The target is a VRR-NUC domain containing protein from an uncultured Caudovirales phage.

Target sequence: MLESSFATQIEHLLDLFGWRWCHYQPAIRQSGTWATPLKGSRGLPDYTATRDGRLVFAEIKGDNGRLSRDQKDWLDLLENTAAEVYVWYPYDLERVKETLR

Starting nanobody, numbered sequentially along the chain: QVQLQESGGGLVQAGGSLRLSCAVSGITRPFKTMYWYRQAPGKQRELVAIIAAGDITNYADSAKGRFTISRDNTKNTVYLQMDNLKPEDTAVYYCNALRALAEYWGQGTQVTVSS

Predicted complex (target, then binder):
Amino acid sequence: MLESSFATQIEHLLDLFGWRWCHYQPAIRQSGTWATPLKGSRGLPDYTATRDGRLVFAEIKGDNGRLSRDQKDWLDLLENTAAEVYVWYPYDLERVKETLR
Amino acid sequence: QVQLQESGGGLVQAGGSLRLSCAVSGITRPFKTMYWYRQAPGKQRELVAIIAAGDITNYADSAKGRFTISRDNTKNTVYLQMDNLKPEDTAVYYCNALRALAEYWGQGTQVTVSS
Repeated sequence: MLESSFATQIEHLLDLFGWRWCHYQPAIRQSGTWATPLKGSRGLPDYTATRDGRLVFAEIKGDNGRLSRDQKDWLDLLENTAAEVYVWYPYDLERVKETLR
Repeated sequence: QVQLQESGGGLVQAGGSLRLSCAVSGITRPFKTMYWYRQAPGKQRELVAIIAAGDITNYADSAKGRFTISRDNTKNTVYLQMDNLKPEDTAVYYCNALRALAEYWGQGTQVTVSS
């Protein structure tokens, strides 16, 4: 499964279960190139979500996706906070449903 | 090394109760999210219960109203209280814990519910 198809499923679950969420998306620049409109350290997890005192950072990947070094560094640091931190693949979908329900 | 050790399984008659424990060792900070799974003979492993940050819990439909997940972070232990057990609850029960970059499983404990 492609990451984009999986992202659509995750976003539907976040909406269904009443989460407030944000997904940083690449945008086309005036130069014609695609870039995420963020400053600072690269590799922030794709999703930030909150509900009922829970804070979630989640990186999503397609079936064959790999984490970059920058992504791993963010995940390691976030793990030391009170936030829930996840990396999700399509085979995790059932677990994701129950995690977010 | 992180280790998860389940205990508390056994043979019980239908309608009975069991309390499973999952002792966690080799950690410097508690896991935020932990799970119970089970696997019956000839079936795929299935999620039973989750406990998340702030001790927020959720259950598979087959477990709702009968099973309770809880934890004690001072003992690094997660529990599964199973009440009103049925023969279809017979399975090996596994605890499972996540870090963003790693997943940990226990060896499992057998639960057998006789009719």

All structures and effects described here come from computer predictions of the interface, not from measurement.

The first candidate carries A53S, in the binder's CDR2. A53 rests against the target's E84 and hydrogen-bonds to it through the backbone. The predicted affinity of the variant, set against the starting design, comes out about even. Serine keeps both contacts and adds a side-chain hydrogen bond to E84, which may be worth little more than the bonds to water it replaces. The starting sequence remains the working design.

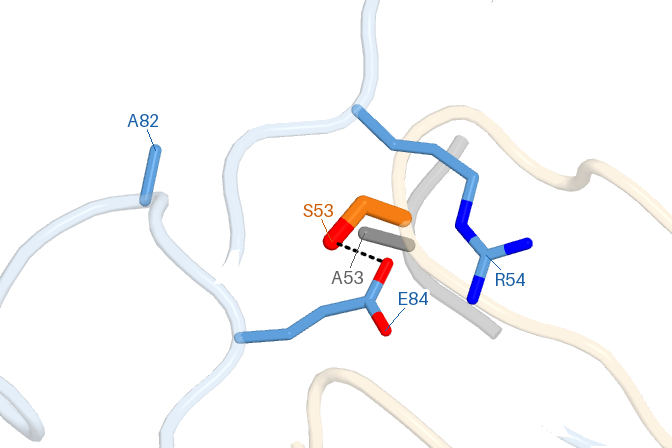
A53S beside target residues R54, A82 and E84, with the old side chain in gray, the new one in orange and the target in blue. Here and below, any dashes link polar atoms that lie close in one sampled model; the description keeps to bonds found in a majority of the models.

In CDR3, L98F replaces a leucine that packs against the target's Y86 and R95. On this prediction, the substitution would make binding weaker. Phenylalanine touches the same two residues, so the contacts do not explain the loss, and leucine stays.

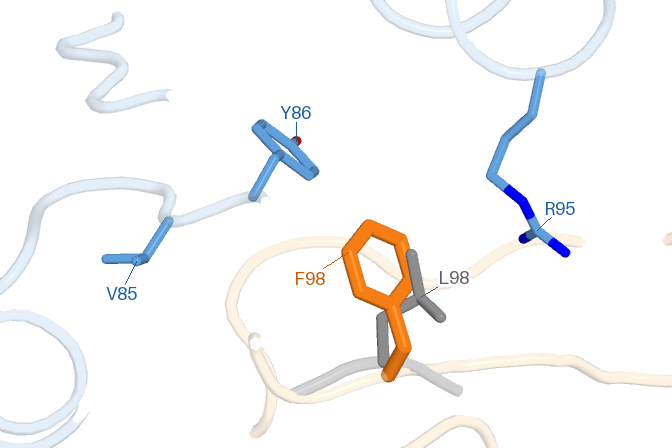
L98F with target residues V85, Y86 and R95.

N58W changes a CDR2 asparagine that hydrogen-bonds to the backbone of the target's E98 and lies against its R101. If it is applied, binding is expected to fall sharply. Tryptophan still meets R101 but gives up the hydrogen bond. Elsewhere, the binder's Y37 and A52 gain contacts while T33, Y35 and I50 each lose one, suggesting that the large ring shifts how the binder sits. The substitution is dropped.

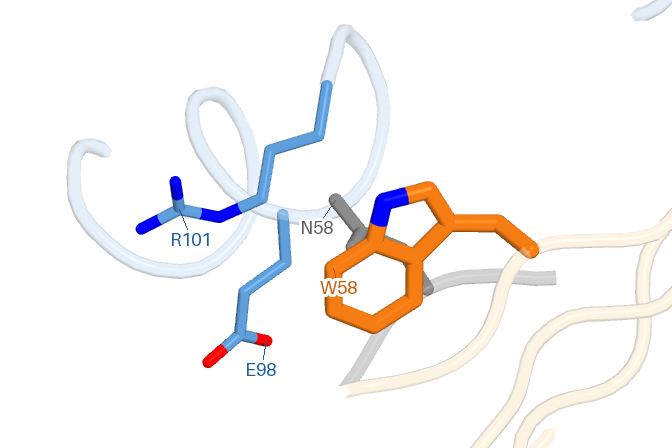
N58W with target residues E98 and R101.

A52Y enlarges a CDR2 alanine that only grazes the target's R54 and E84. In this variant, the modelled association is weaker than in the working design. Tyrosine packs against R54, E84 and T99 and hydrogen-bonds to the backbone of E98 and T99. However, the binder's I50 leaves T99, A53 loses its hydrogen bond to E84, and R29 slips off E79. The ring probably makes its contacts at the expense of existing ones, and alanine is retained.

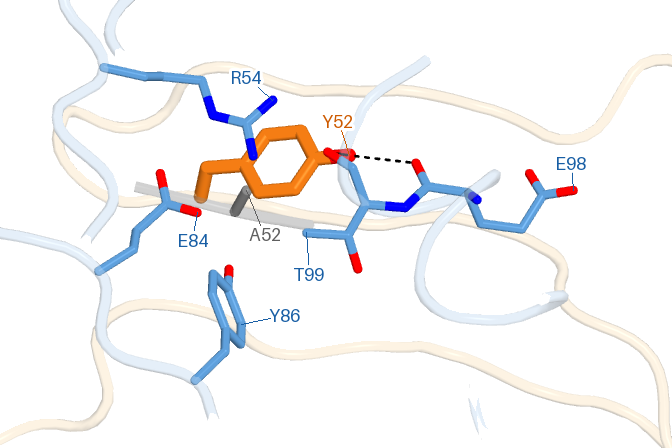
A52Y with target residues R54, E84, Y86, E98 and T99.

L98Y returns to the CDR3 leucine that lies against the target's Y86 and R95. With tyrosine, predicted binding comes out stronger than for the working design. The ring packs on Y86, though no longer on R95, and the residue hydrogen-bonds to the backbone of the target's V87. The binder's A100 and L101 gain packing on Y86 and D76, respectively, while R29, A53 and N96 each lose a contact. Phenylalanine differs only in lacking the hydroxyl and did not help, so that group is the likely source of the gain, plausibly by anchoring the loop to the target's strand. L98Y joins the working design.

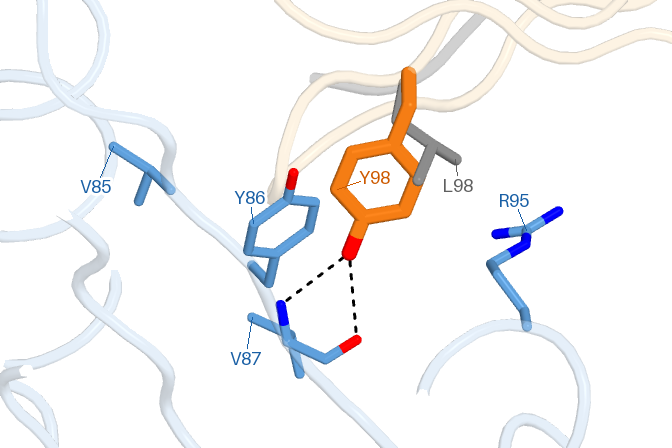
L98Y with target residues V85, Y86, V87 and R95.

Further along CDR3, L101I alters a leucine that sits against K72, L75 and D76 on a target helix. The computed affinity falls far behind that of the working design. Isoleucine leaves all three and touches the target's L67 instead, and the binder's Y98 loses its hydrogen bond to V87. The two side chains are equal in size, so the cause is probably shape: branching next to the backbone may reposition the loop. Leucine is kept.

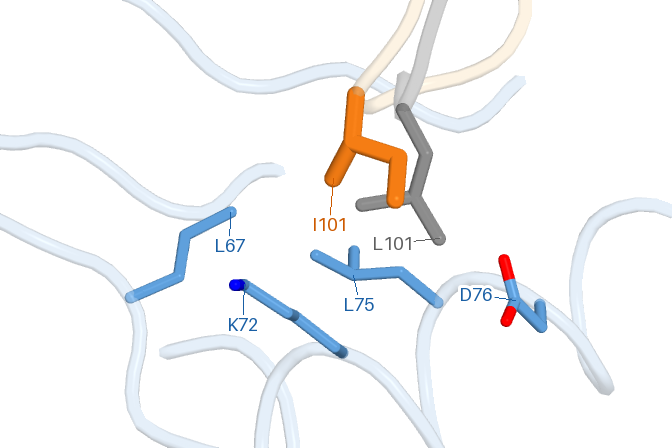
L101I with target residues L67, K72, L75 and D76.

The next candidate, Y98P, replaces the binder tyrosine that packs on the target's Y86 and bonds to the V87 backbone. The prediction is that this would weaken binding. Proline makes neither contact and only brushes R95, while the binder's T33 and A100 also stop packing on Y86. Its short ring presumably cannot reach the strand, so tyrosine stays.

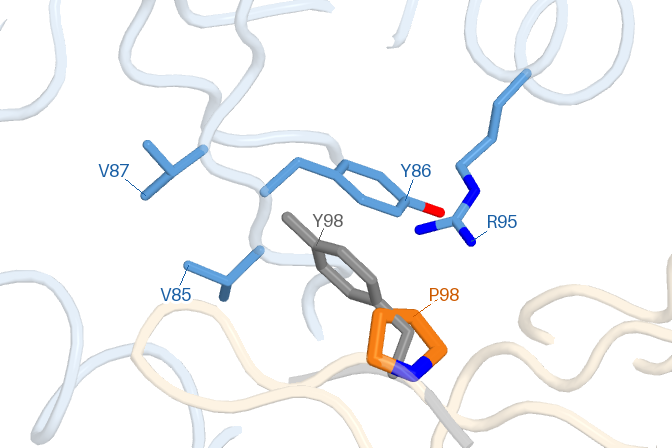
Y98P with target residues V85, Y86, V87 and R95.

In CDR1, Y35Q exchanges a tyrosine that packs against the target's R95 and hydrogen-bonds to its T99. If the binder takes this substitution, predicted binding goes down steeply. Glutamine still touches R95, but the bond to T99 disappears. Although it can form hydrogen bonds, it probably lacks the reach and rigidity to serve both partners. The working design is unchanged.

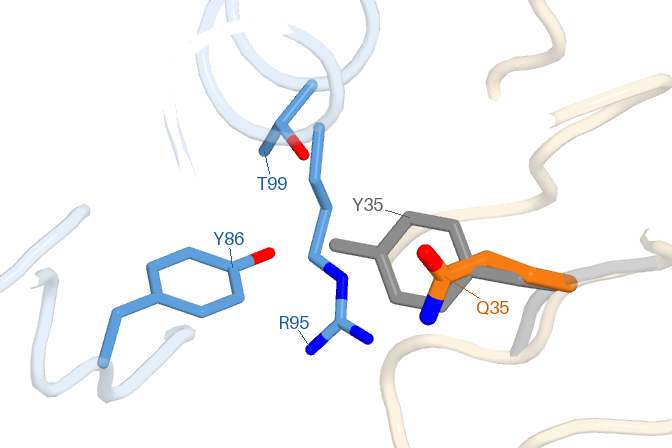
Y35Q with target residues Y86, R95 and T99.

Y98I puts a branched aliphatic residue in place of the CDR3 tyrosine that engages the target's Y86 and V87. The variant is modelled to hold the target less tightly than the working design does. Isoleucine packs on Y86 but has no side-chain group to bond with V87, and the binder's T33, A100 and L101 each lose some packing. Hydrophobic contact alone seems insufficient here, and the substitution is set aside.

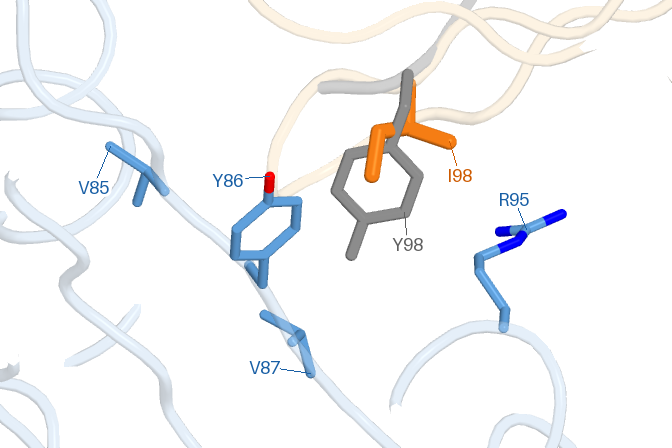
Y98I with target residues V85, Y86, V87 and R95.

A100F concerns a CDR3 alanine that nestles against the target's L75, V85 and Y86 while its backbone hydrogen-bonds to E79. With phenylalanine, computed binding comes out much weaker. The ring touches L75, D76, Y86 and V87, but the V85 contact and the bond to E79 are gone. A space that suits a methyl group probably cannot accept a ring without pushing the loop's backbone away. Alanine remains.

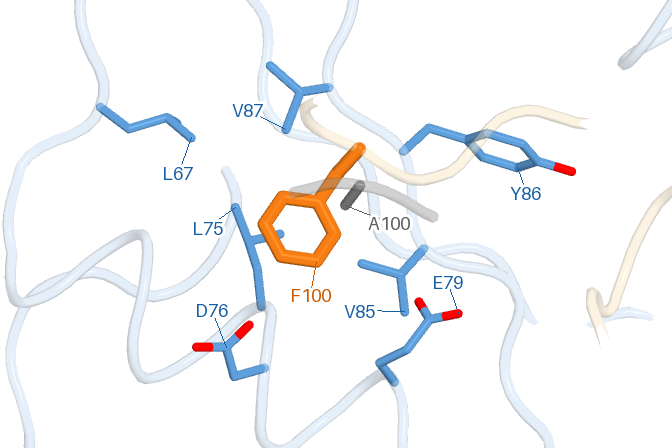
A100F with target residues L67, L75, D76, E79, V85, Y86 and V87.

Next door, R99V replaces a binder arginine that lies against the target's E79. The predicted affinity of this candidate comes out far behind. Valine also packs on E79, and the few contact changes elsewhere do not clearly account for so large a loss. Removing a positive charge beside the glutamate may contribute, as may branching close to the loop's backbone. Arginine is retained.

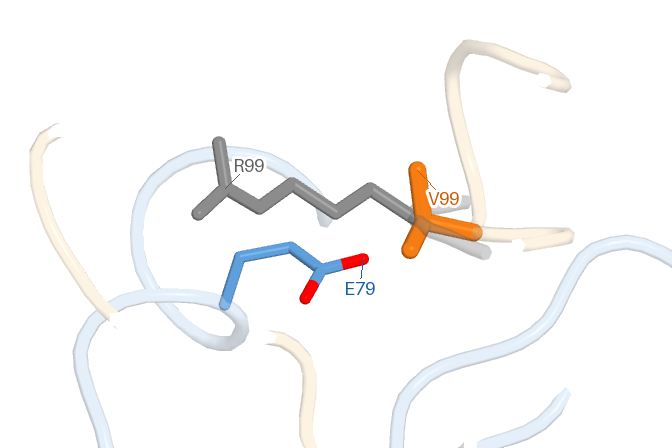
R99V with target residue E79.

I50V removes one carbon from a CDR2 isoleucine that packs against the target's T99. On this prediction, the substitution would strengthen binding. Valine packs on the target's E98 instead, the binder's K32 gains contact with E84, and its N96 recovers a hydrogen bond to R95. The shorter side chain may let this face of the nanobody settle more comfortably against the helix. The working design now carries I50V and L98Y.

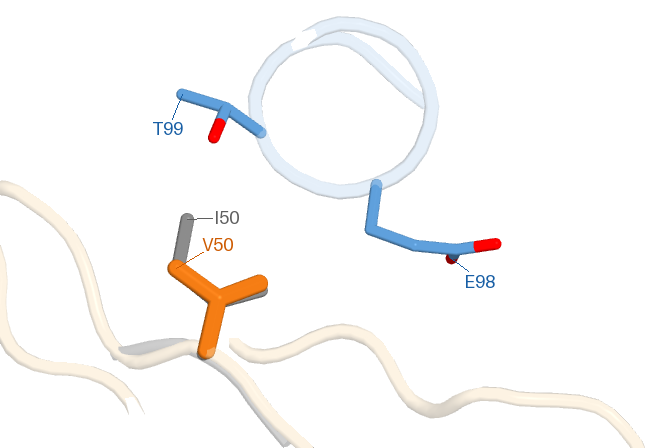
I50V with target residues E98 and T99.

L101F places an aromatic ring where the CDR3 leucine meets the target's K72, L75 and D76. If it is applied, binding is expected to drop markedly. Phenylalanine keeps all three contacts and adds L67, but the neighboring A100 of the binder comes away from the target's V85 and Y86. As with isoleucine, a different shape at this position appears to disturb the rest of the loop. Leucine stays.

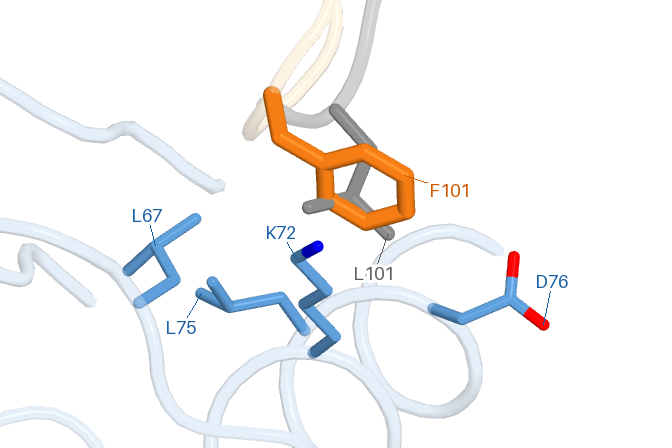
L101F with target residues L67, K72, L75 and D76.

Y35R introduces a positive charge at the CDR1 tyrosine that contacts the target's R95 and T99. In this variant, the predicted interaction is far weaker than in the working design. Arginine preserves the hydrogen bond to T99 but not the packing on R95, whose like charge may repel it. The binder's T33 also loses Y86, and V50 loses E98. Glutamine and arginine each keep only one of tyrosine's two contacts, which suggests that both are needed. Tyrosine is kept.

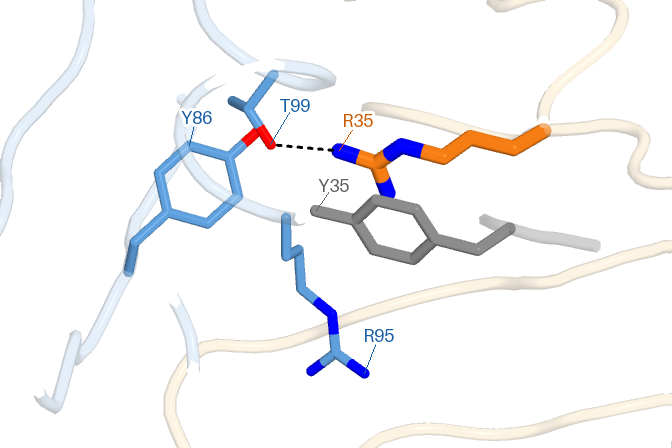
Y35R with target residues Y86, R95 and T99.

Y98P is now made alongside V50, a background in which the binder's Y98 packs on the target's Y86 and R95 and bonds to the V87 backbone. With proline, modelled binding comes out weaker than for the working design. Again it scarcely reaches R95, and the binder's A100 loses Y86. The tyrosine's contacts appear to matter with either residue at position 50, and it remains.

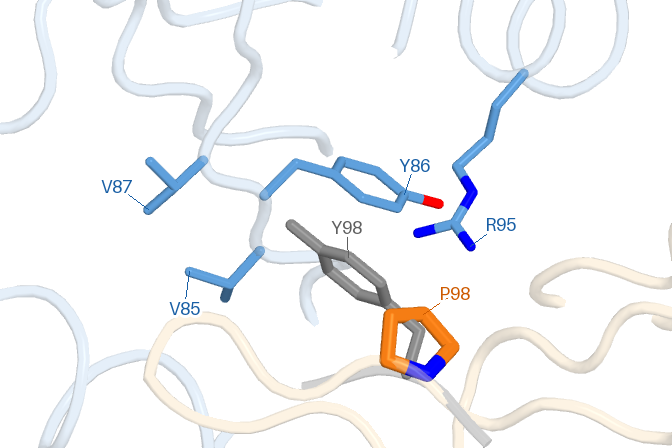
Y98P in the V50 background, with target residues V85, Y86, V87 and R95.

A100I enlarges the CDR3 alanine that packs on the target's L75, V85 and Y86 and bonds to E79 through its backbone. Its computed affinity trails the working design by a wide margin. Isoleucine touches only L75 and D76, the backbone bond is lost, and the binder's Y98 lets go of Y86 and V87. A new salt bridge from the binder's R99 to E79 does not compensate. Both larger residues tried here seem to displace the loop, so alanine is retained.

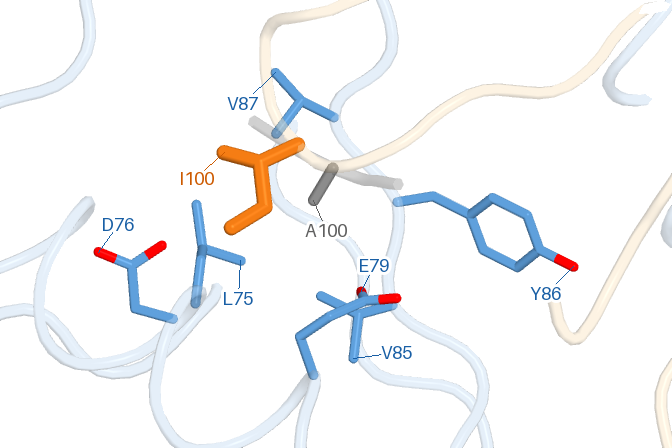
A100I with target residues L75, D76, E79, V85, Y86 and V87.

T33H changes a CDR1 threonine that both packs on and hydrogen-bonds to the target's Y86. On this prediction, binding would be much weaker. Histidine keeps both interactions and also touches E84, while the binder's K32 loses its packing there. The ring may crowd its neighbor, but the contacts do not explain the size of the effect. Threonine stays.

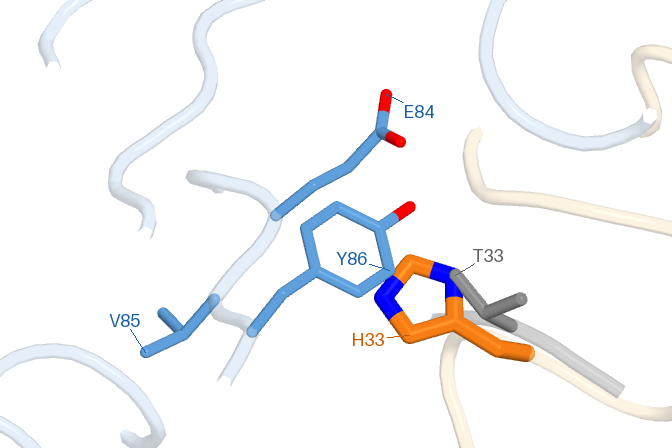
T33H with target residues E84, V85 and Y86.

The best design carries I50V and L98Y. It is predicted to bind far more strongly than the starting nanobody, and its interface is modelled with confidence.

Final sequence: QVQLQESGGGLVQAGGSLRLSCAVSGITRPFKTMYWYRQAPGKQRELVAVIAAGDITNYADSAKGRFTISRDNTKNTVYLQMDNLKPEDTAVYYCNAYRALAEYWGQGTQVTVSS

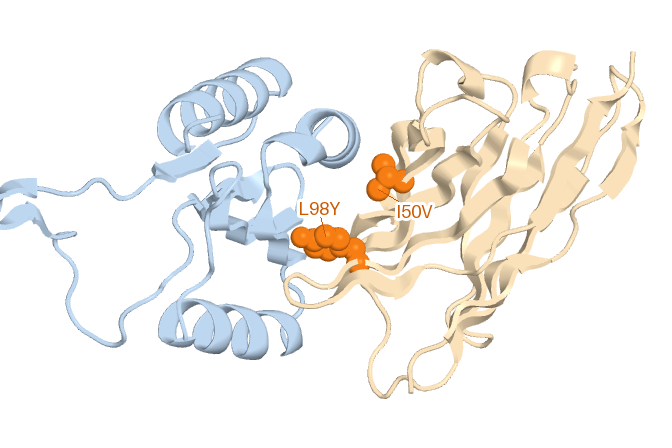
The final complex, with the target in pale blue, the binder in pale orange and the side chains that differ from the start as orange spheres.

Against this target, the predictions favor a binder that fits closely along the strand from E84 to V87 and the helices on either side. In CDR3, they favor tyrosine at 98 to pack on the target's Y86 and bond to the V87 backbone, arginine at 99 beside E79, a small alanine at 100, and leucine at 101 against K72, L75 and D76. In CDR1, threonine suits position 33, and tyrosine at 35 spans the target's R95 and T99. In CDR2, they favor valine at 50, alanine at 52, alanine or serine at 53, and asparagine at 58 to bond with the target's backbone. The binder's K32 and E103 form salt bridges with the target's E79 and R95, respectively, although neither was varied.

The predictions disfavor added bulk at binder positions 33, 52, 58 and 100, reshaping the leucine at 101, and giving up either the tyrosines at 35 and 98 or the arginine at 99. Extra contacts made by one side chain tend not to help when they cost its neighbors theirs.